Mutating a minibinder against a nucleoside diphosphate kinase regulator

The target is a nucleoside diphosphate kinase regulator from Sphingomonadales.

Target sequence: MSPDSPLVATAQPPLHVIDTEYDRIADLAMRVSASEPVLAQRLMDELDRADVHAAGDLPPGVVTLNAQVDFVDEGSGSRRSVRLVLPAEADVAAGKVSILTPVGAGLIGMSEGGAILWPDREGQPRTLRIVRVVPAQA

Starting binder: SSLKALLEAGKEVLSPEEKEALAEAILERMKGYTEEELFDSFYAEYRSKFVKRTLFDTYVILLGKWRAAKAAAAQ

Every structure and outcome here is a model's prediction, and none has been checked in the lab.

What does F39->I + F56->R + Y59->L do to the starting binder, our first reference? Its F39 rests on the target's M30 and R31, Y59 touches M30, and F56 lies against A29, M30, S33, A40 and M44. By the model, the mutant is far less likely to bind, and it cannot be placed reliably. Three aromatic rings disappear together, and putting a charged arginine on a mostly nonpolar patch may be especially costly.

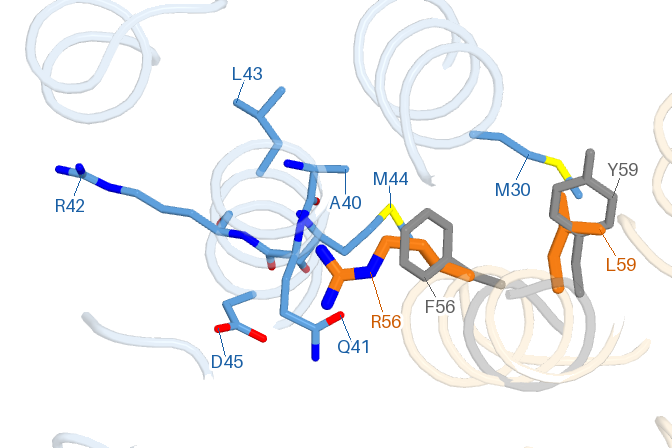
F56->R and Y59->L, overlaid on the reference pose near target M30, A40 and M44, with old side chains gray, new ones orange and target residues blue. The close-ups each come from a single predicted structure, whose polar contacts are dashed; some don't hold up in repeat predictions, and the text doesn't count them.

How does F39->Y + Y43->L + R47->K fare? All three sit in the binder's third helix, where F39 covers the target's M30 and R31, Y43 hydrogen-bonds to D27, and R47 only grazes D27. This mutant comes out far ahead in the prediction and becomes the reference. Y39 keeps the ring's packing and adds a hydrogen bond to the backbone of D27, L43 settles on M30, and K47 forms a salt bridge with D27. The binder's K52 also pairs with D27, while its Y46 lets go of A26 and M30. Matching leucine to methionine and lysine to aspartate plausibly helps, though the credit cannot be divided.

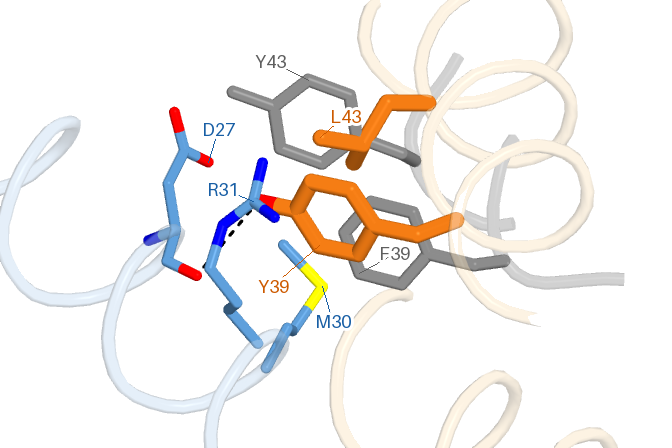
F39->Y and Y43->L beside target D27, M30 and R31.

What about L43->A + V60->L + R67->F? The binder's L43 leans on target M30, while V60 and R67, in the fourth helix, just brush S33 and A34 respectively. The prediction puts this mutant far behind, with no dependable binding arrangement. Alanine is probably too short to cover M30, although the two new hydrophobic side chains could also be responsible.

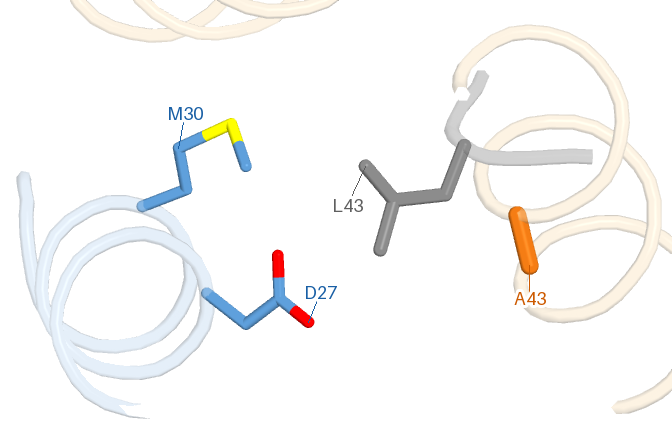
L43->A, overlaid on the reference pose near target D27 and M30.

What happens with Y39->W + R53->Q + F56->W? The binder's Y39 contacts target D27, M30 and R31, and F56 fills the patch between A29 and M44. R53 forms salt bridges with D45 and D48 and also meets Q41 and M44. The mutant is much less likely to bind, by the model, and its position is uncertain. Glutamine cannot supply the charge those aspartates attract, and the tryptophans may crowd spaces that suited single rings.

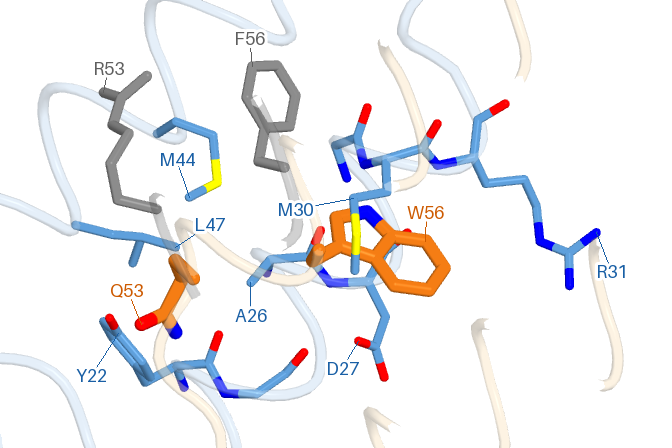
F56->W and R53->Q, overlaid on the reference pose near target A29, M30 and M44.

Where does E24->Q + A25->K + V60->N land? E24 and A25, in the binder's second helix, have no lasting contact with the target, and V60 skims the target's S33. It lands far ahead in the prediction, and all three mutations are carried forward. N60 hydrogen-bonds to S33, giving the serine a polar partner. Near the binder's N-terminus, S2 gains contacts with target D51 and V52, and L3 makes a backbone hydrogen bond to V52. Meanwhile, binder K52 loses its salt bridge to D27, and R53 lifts off M44.

Q24 and K25 still stay clear of the target. They make the binder more positive, which might suit this acidic surface, but their effect cannot be separated from that of N60.

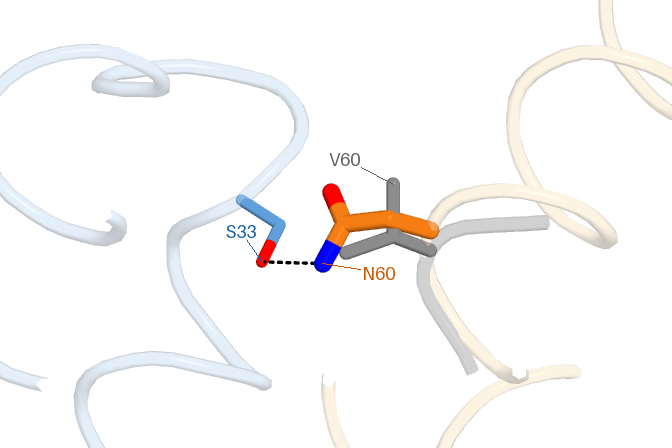
V60->N beside target S33.

How does the model treat L7->V + K52->R + Y59->S? The binder's L7 touches target Y22, and Y59 touches M30. K52 runs along Y22, D23 and A26, forming a salt bridge with D23. The mutant falls far behind in the prediction, and no convincing complex emerges. Arginine preserves the charge, so the packing surface lost with valine and serine is a reasonable suspect, though arginine's broader tip may also fit poorly.

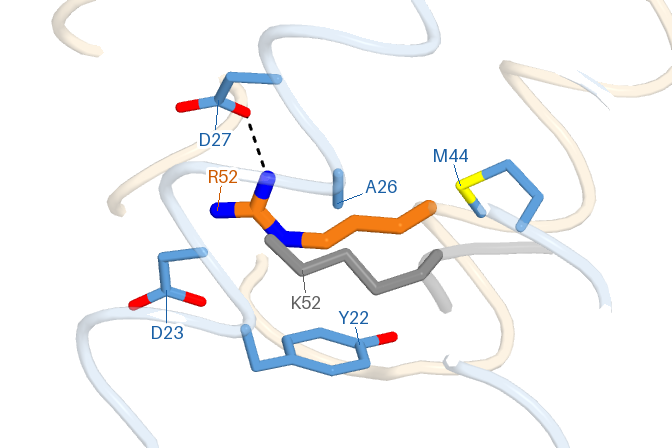
K52->R near target Y22, D23, A26 and D27.

And L7->M + K47->R + K52->I? In the reference, binder L7 rests on target Y22, K47 pairs with both D23 and D27, and K52 pairs with D23 while lying across Y22 and A26. By the model, this mutant is less likely to bind. M7 reaches D19 as well as Y22, I52 lies on Y22, A26 and M44, and R47 pairs only with D27. Elsewhere, binder L3 picks up D19 and F42 leaves M30. Neither new residue at 47 or 52 pairs with D23, and the added packing apparently does not make up for the losses.

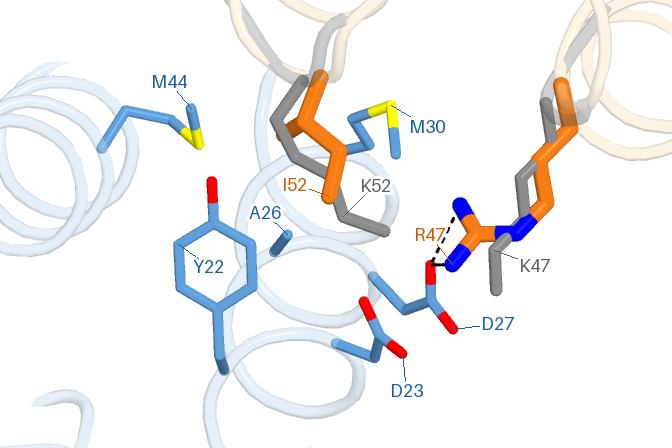
K52->I and K47->R among target Y22, D23, A26, D27 and M44.

What comes of F42->Y + F56->Y + L63->T? The binder's F42 sits on target M30, F56 on A29, M30, A40, Q41 and M44, and L63 on S33 and A34. The mutant trails by a wide margin in the prediction and finds no trustworthy placement. Each mutation adds a hydroxyl to a nonpolar side chain's position. Burying such groups without hydrogen-bond partners is costly, which could explain the result.

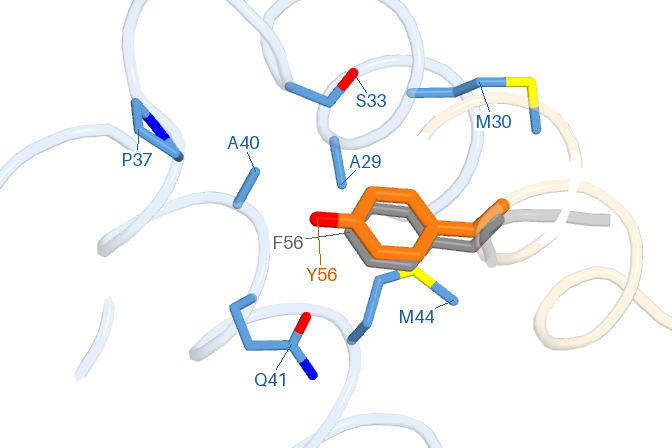
F56->Y near target A29, M30, A40, Q41 and M44.

What does R53->H do alone? The binder's arginine forms salt bridges with the target's D45 and D48. The model rates the mutant far less likely to bind. H53 makes only glancing contact with M44 and D48, and both salt bridges vanish. Binder S2 also releases D51 and V52, and K47 releases D23, although L3 gains D19 and F56 gains S33. Here a single mutation accounts for the drop, probably because histidine is too short and too weakly charged to hold the aspartates.

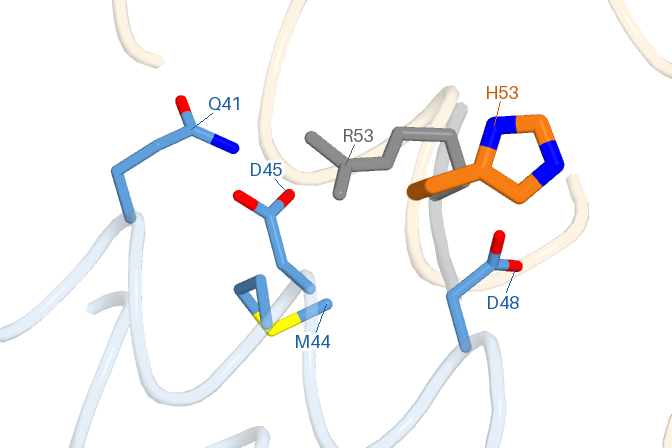
R53->H near target Q41, M44, D45 and D48.

How about E8->Q + R53->K + F56->I? The binder's E8 hydrogen-bonds to target Y22, R53 pairs with D45 and D48, and F56 covers the patch around M30 and M44. The mutant comes out far behind, without a reliable predicted pose. These mutations look conservative, but lysine lacks arginine's forked tip, isoleucine lacks a flat ring, and glutamine is a weaker hydrogen-bond acceptor than glutamate. Any of those differences could matter.

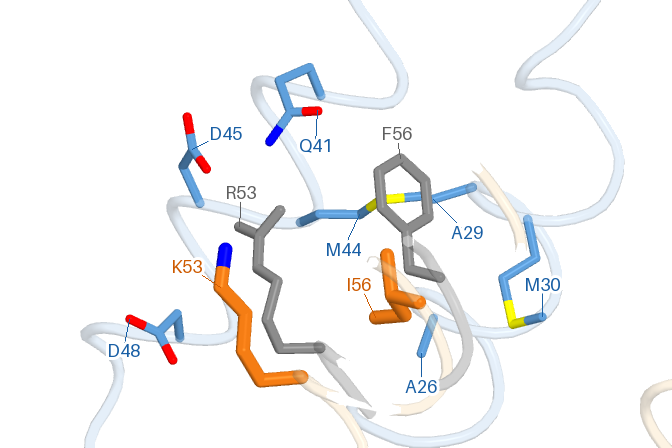
F56->I and R53->K near target A29, M30, M44, D45 and D48.

What follows from Q24->E + Y39->V + L43->K? Binder Q24 is away from the interface, Y39 bonds to the backbone of target D27 and covers M30 and R31, and L43 also touches M30. Binding is much less likely, by the model, which cannot settle on a pose. Shrinking one neighbor of M30 and charging another probably spoils the hydrophobic cover over that methionine.

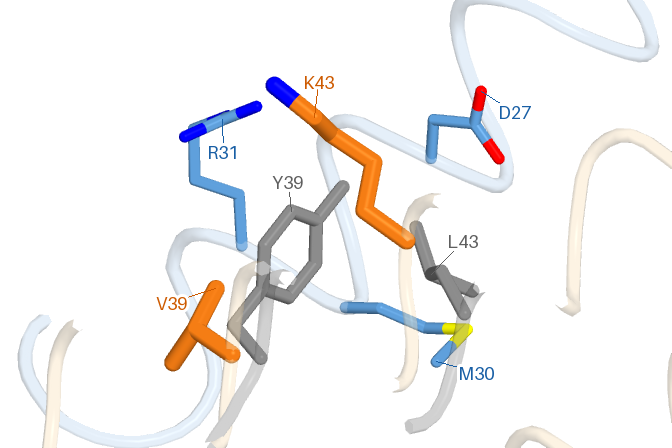
Y39->V and L43->K, overlaid on the reference pose near target D27, M30 and R31.

Where does E35->D + Y39->R + R67->I leave things? The binder's E35 hardly reaches target A34, and Y39 contacts D27, M30 and R31. R67 now lies against A34 and hydrogen-bonds to its backbone. The prediction leaves the mutant well behind, with its placement unresolved. An arginine at 39 could be repelled by the target's R31, and isoleucine has no side-chain donor to replace the bond to A34.

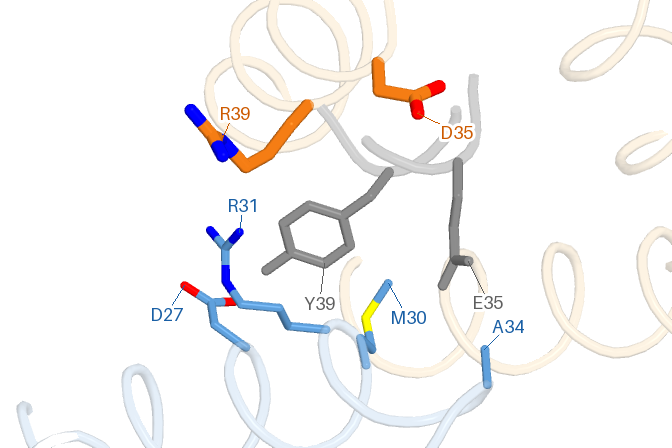
Y39->R and E35->D, overlaid on the reference pose near target M30, R31 and A34.

What is the effect of E8->V by itself? This glutamate in the binder's first helix hydrogen-bonds to the target's Y22. The mutant comes out behind in the prediction. V8 makes no sustained target contact, and binder K4 also slips off Y22. There are new contacts from binder L3 to target D19, L7 to V52 and K52 to D27, but they do not compensate. The tyrosine's hydroxyl seems to benefit from an acceptor, which valine cannot offer.

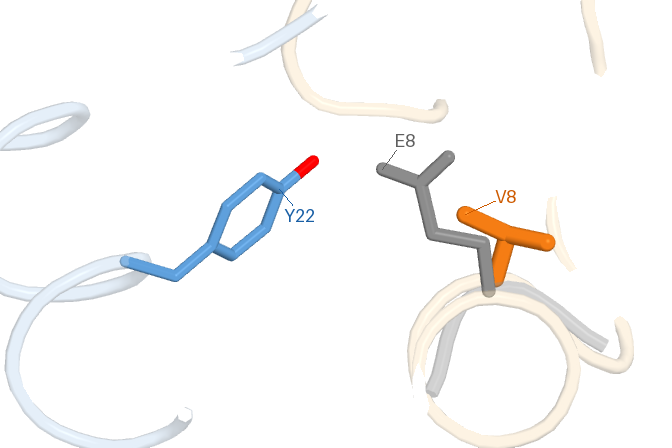
E8->V beside target Y22.

How does L43->M + R53->Y + L55->W compare? Both binder leucines press on target M30, and R53 holds D45 and D48. By the model it is far less likely to bind, and no clear docking arrangement appears. Losing the arginine's charge fits the result seen with histidine, and tryptophan may be too bulky for the busy space around M30.

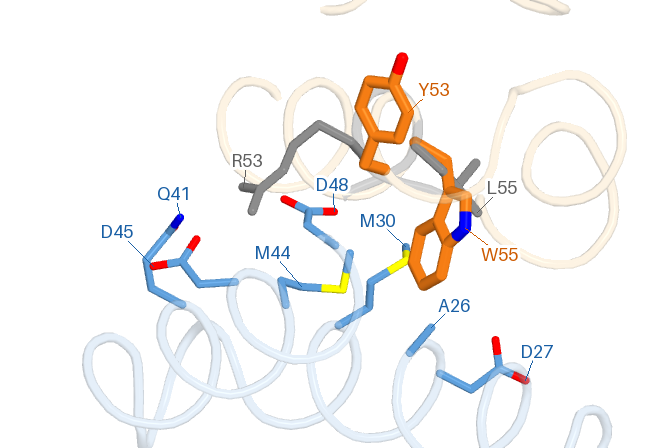
R53->Y and L55->W, overlaid on the reference pose near target M30, M44, D45 and D48.

What does the model make of R53->Q + L63->I + R67->K? Binder R53 pairs with the target's D45 and D48, L63 lies on S33 and A34, and R67 bonds to the backbone of A34. The mutant finishes far behind in the prediction, its pose in doubt. The other two mutations keep their general chemistry, so the neutral glutamine is the likeliest cause, though it is not tested alone.

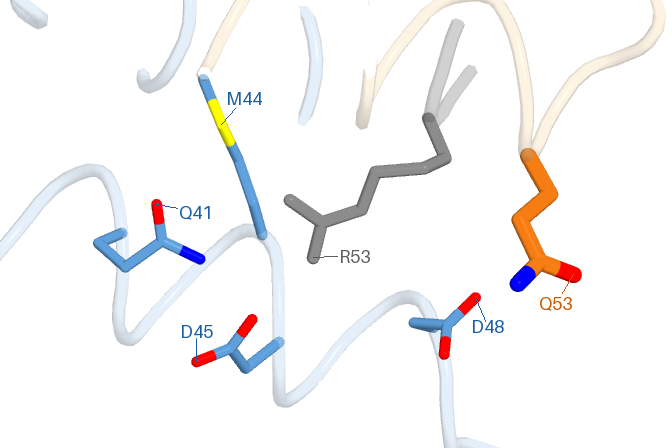
R53->Q near target Q41, M44, D45 and D48.

What about E35->L on its own? The glutamate, in the binder's third helix, makes only faint contact with the target's A34. This mutant is more likely to bind, by the model, and takes over as the reference. L35 packs against A34, and a nonpolar side chain presumably suits the alanine's methyl group better than a carboxylate does. Binder L3 also gains contact with D19, and Y59 with S33. The mutant wins even though Y39 loses its hydrogen bond to D27 and K47 its salt bridge to D23, so neither appears essential.

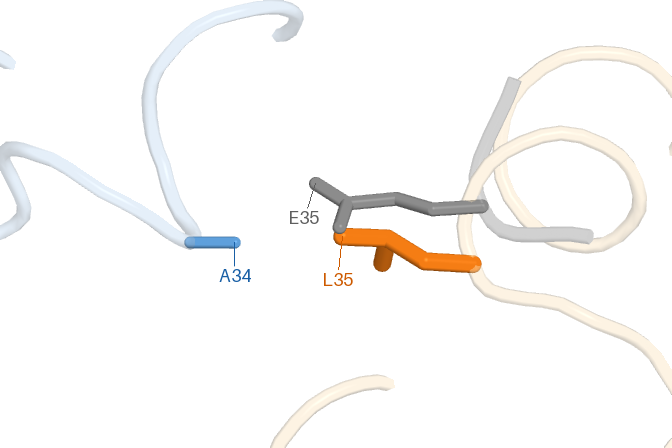
E35->L beside target A34.

How does R53->Y + L55->Y + F56->W turn out? The binder's R53 touches target M44 and pairs with D45 and D48, L55 rests on M30, and F56 spans A29, M30, A40, Q41 and M44. The mutant ends up far behind in the prediction, and the model cannot position it with confidence. It gives up the positive charge and adds bulk at two neighboring packing sites, either of which could disrupt the fit.

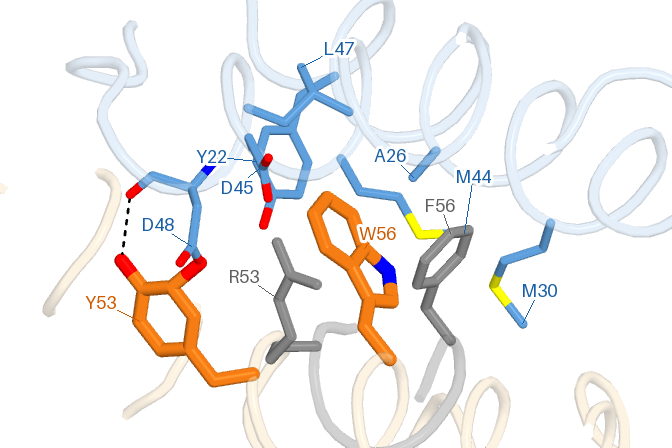
F56->W and R53->Y, overlaid on the reference pose near target M30, M44, D45 and D48.

The best design overall carries E24->Q + A25->K + E35->L + F39->Y + Y43->L + R47->K + V60->N. It comes out far ahead of the starting binder in the prediction, and the model is confident in its interface.

Final binder: SSLKALLEAGKEVLSPEEKEALAQKILERMKGYTLEELYDSFLAEYKSKFVKRTLFDTYNILLGKWRAAKAAAAQ

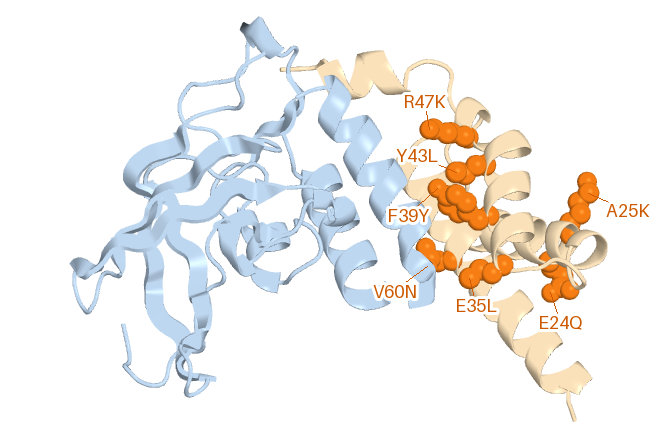
The whole final complex, with the target pale blue, the binder pale orange and the side chains that differ from the start as orange spheres.

So what does this target want? The predictions favor a hydrophobic cover over its M30, supplied by the binder's Y39, F42, L43, L55, F56 and Y59, with F56 extending toward A40 and M44. Mutants that shrink, charge or enlarge these residues mostly fall far behind, although each carries several mutations, and Y39 and L43 show that some reshaping can work.

Around that center, the predictions favor positive side chains facing the target's aspartates. The clearest case is binder R53 against D45 and D48, since every mutant that replaces it falls far behind. Lysines at 47 and 52 serve D27 and D23. At one edge, the target's S33 and A34 suit nonpolar L35 and L63 together with hydrogen bonds from N60 and R67. At the other, binder E8 provides an acceptor for target Y22, K4 and L7 lie against that ring, and S1, L3 and K4 hold the stretch around target V52. By the model, the things to avoid are removing R53, putting a nonpolar residue such as valine at 8, and trading established salt bridges for extra bulk.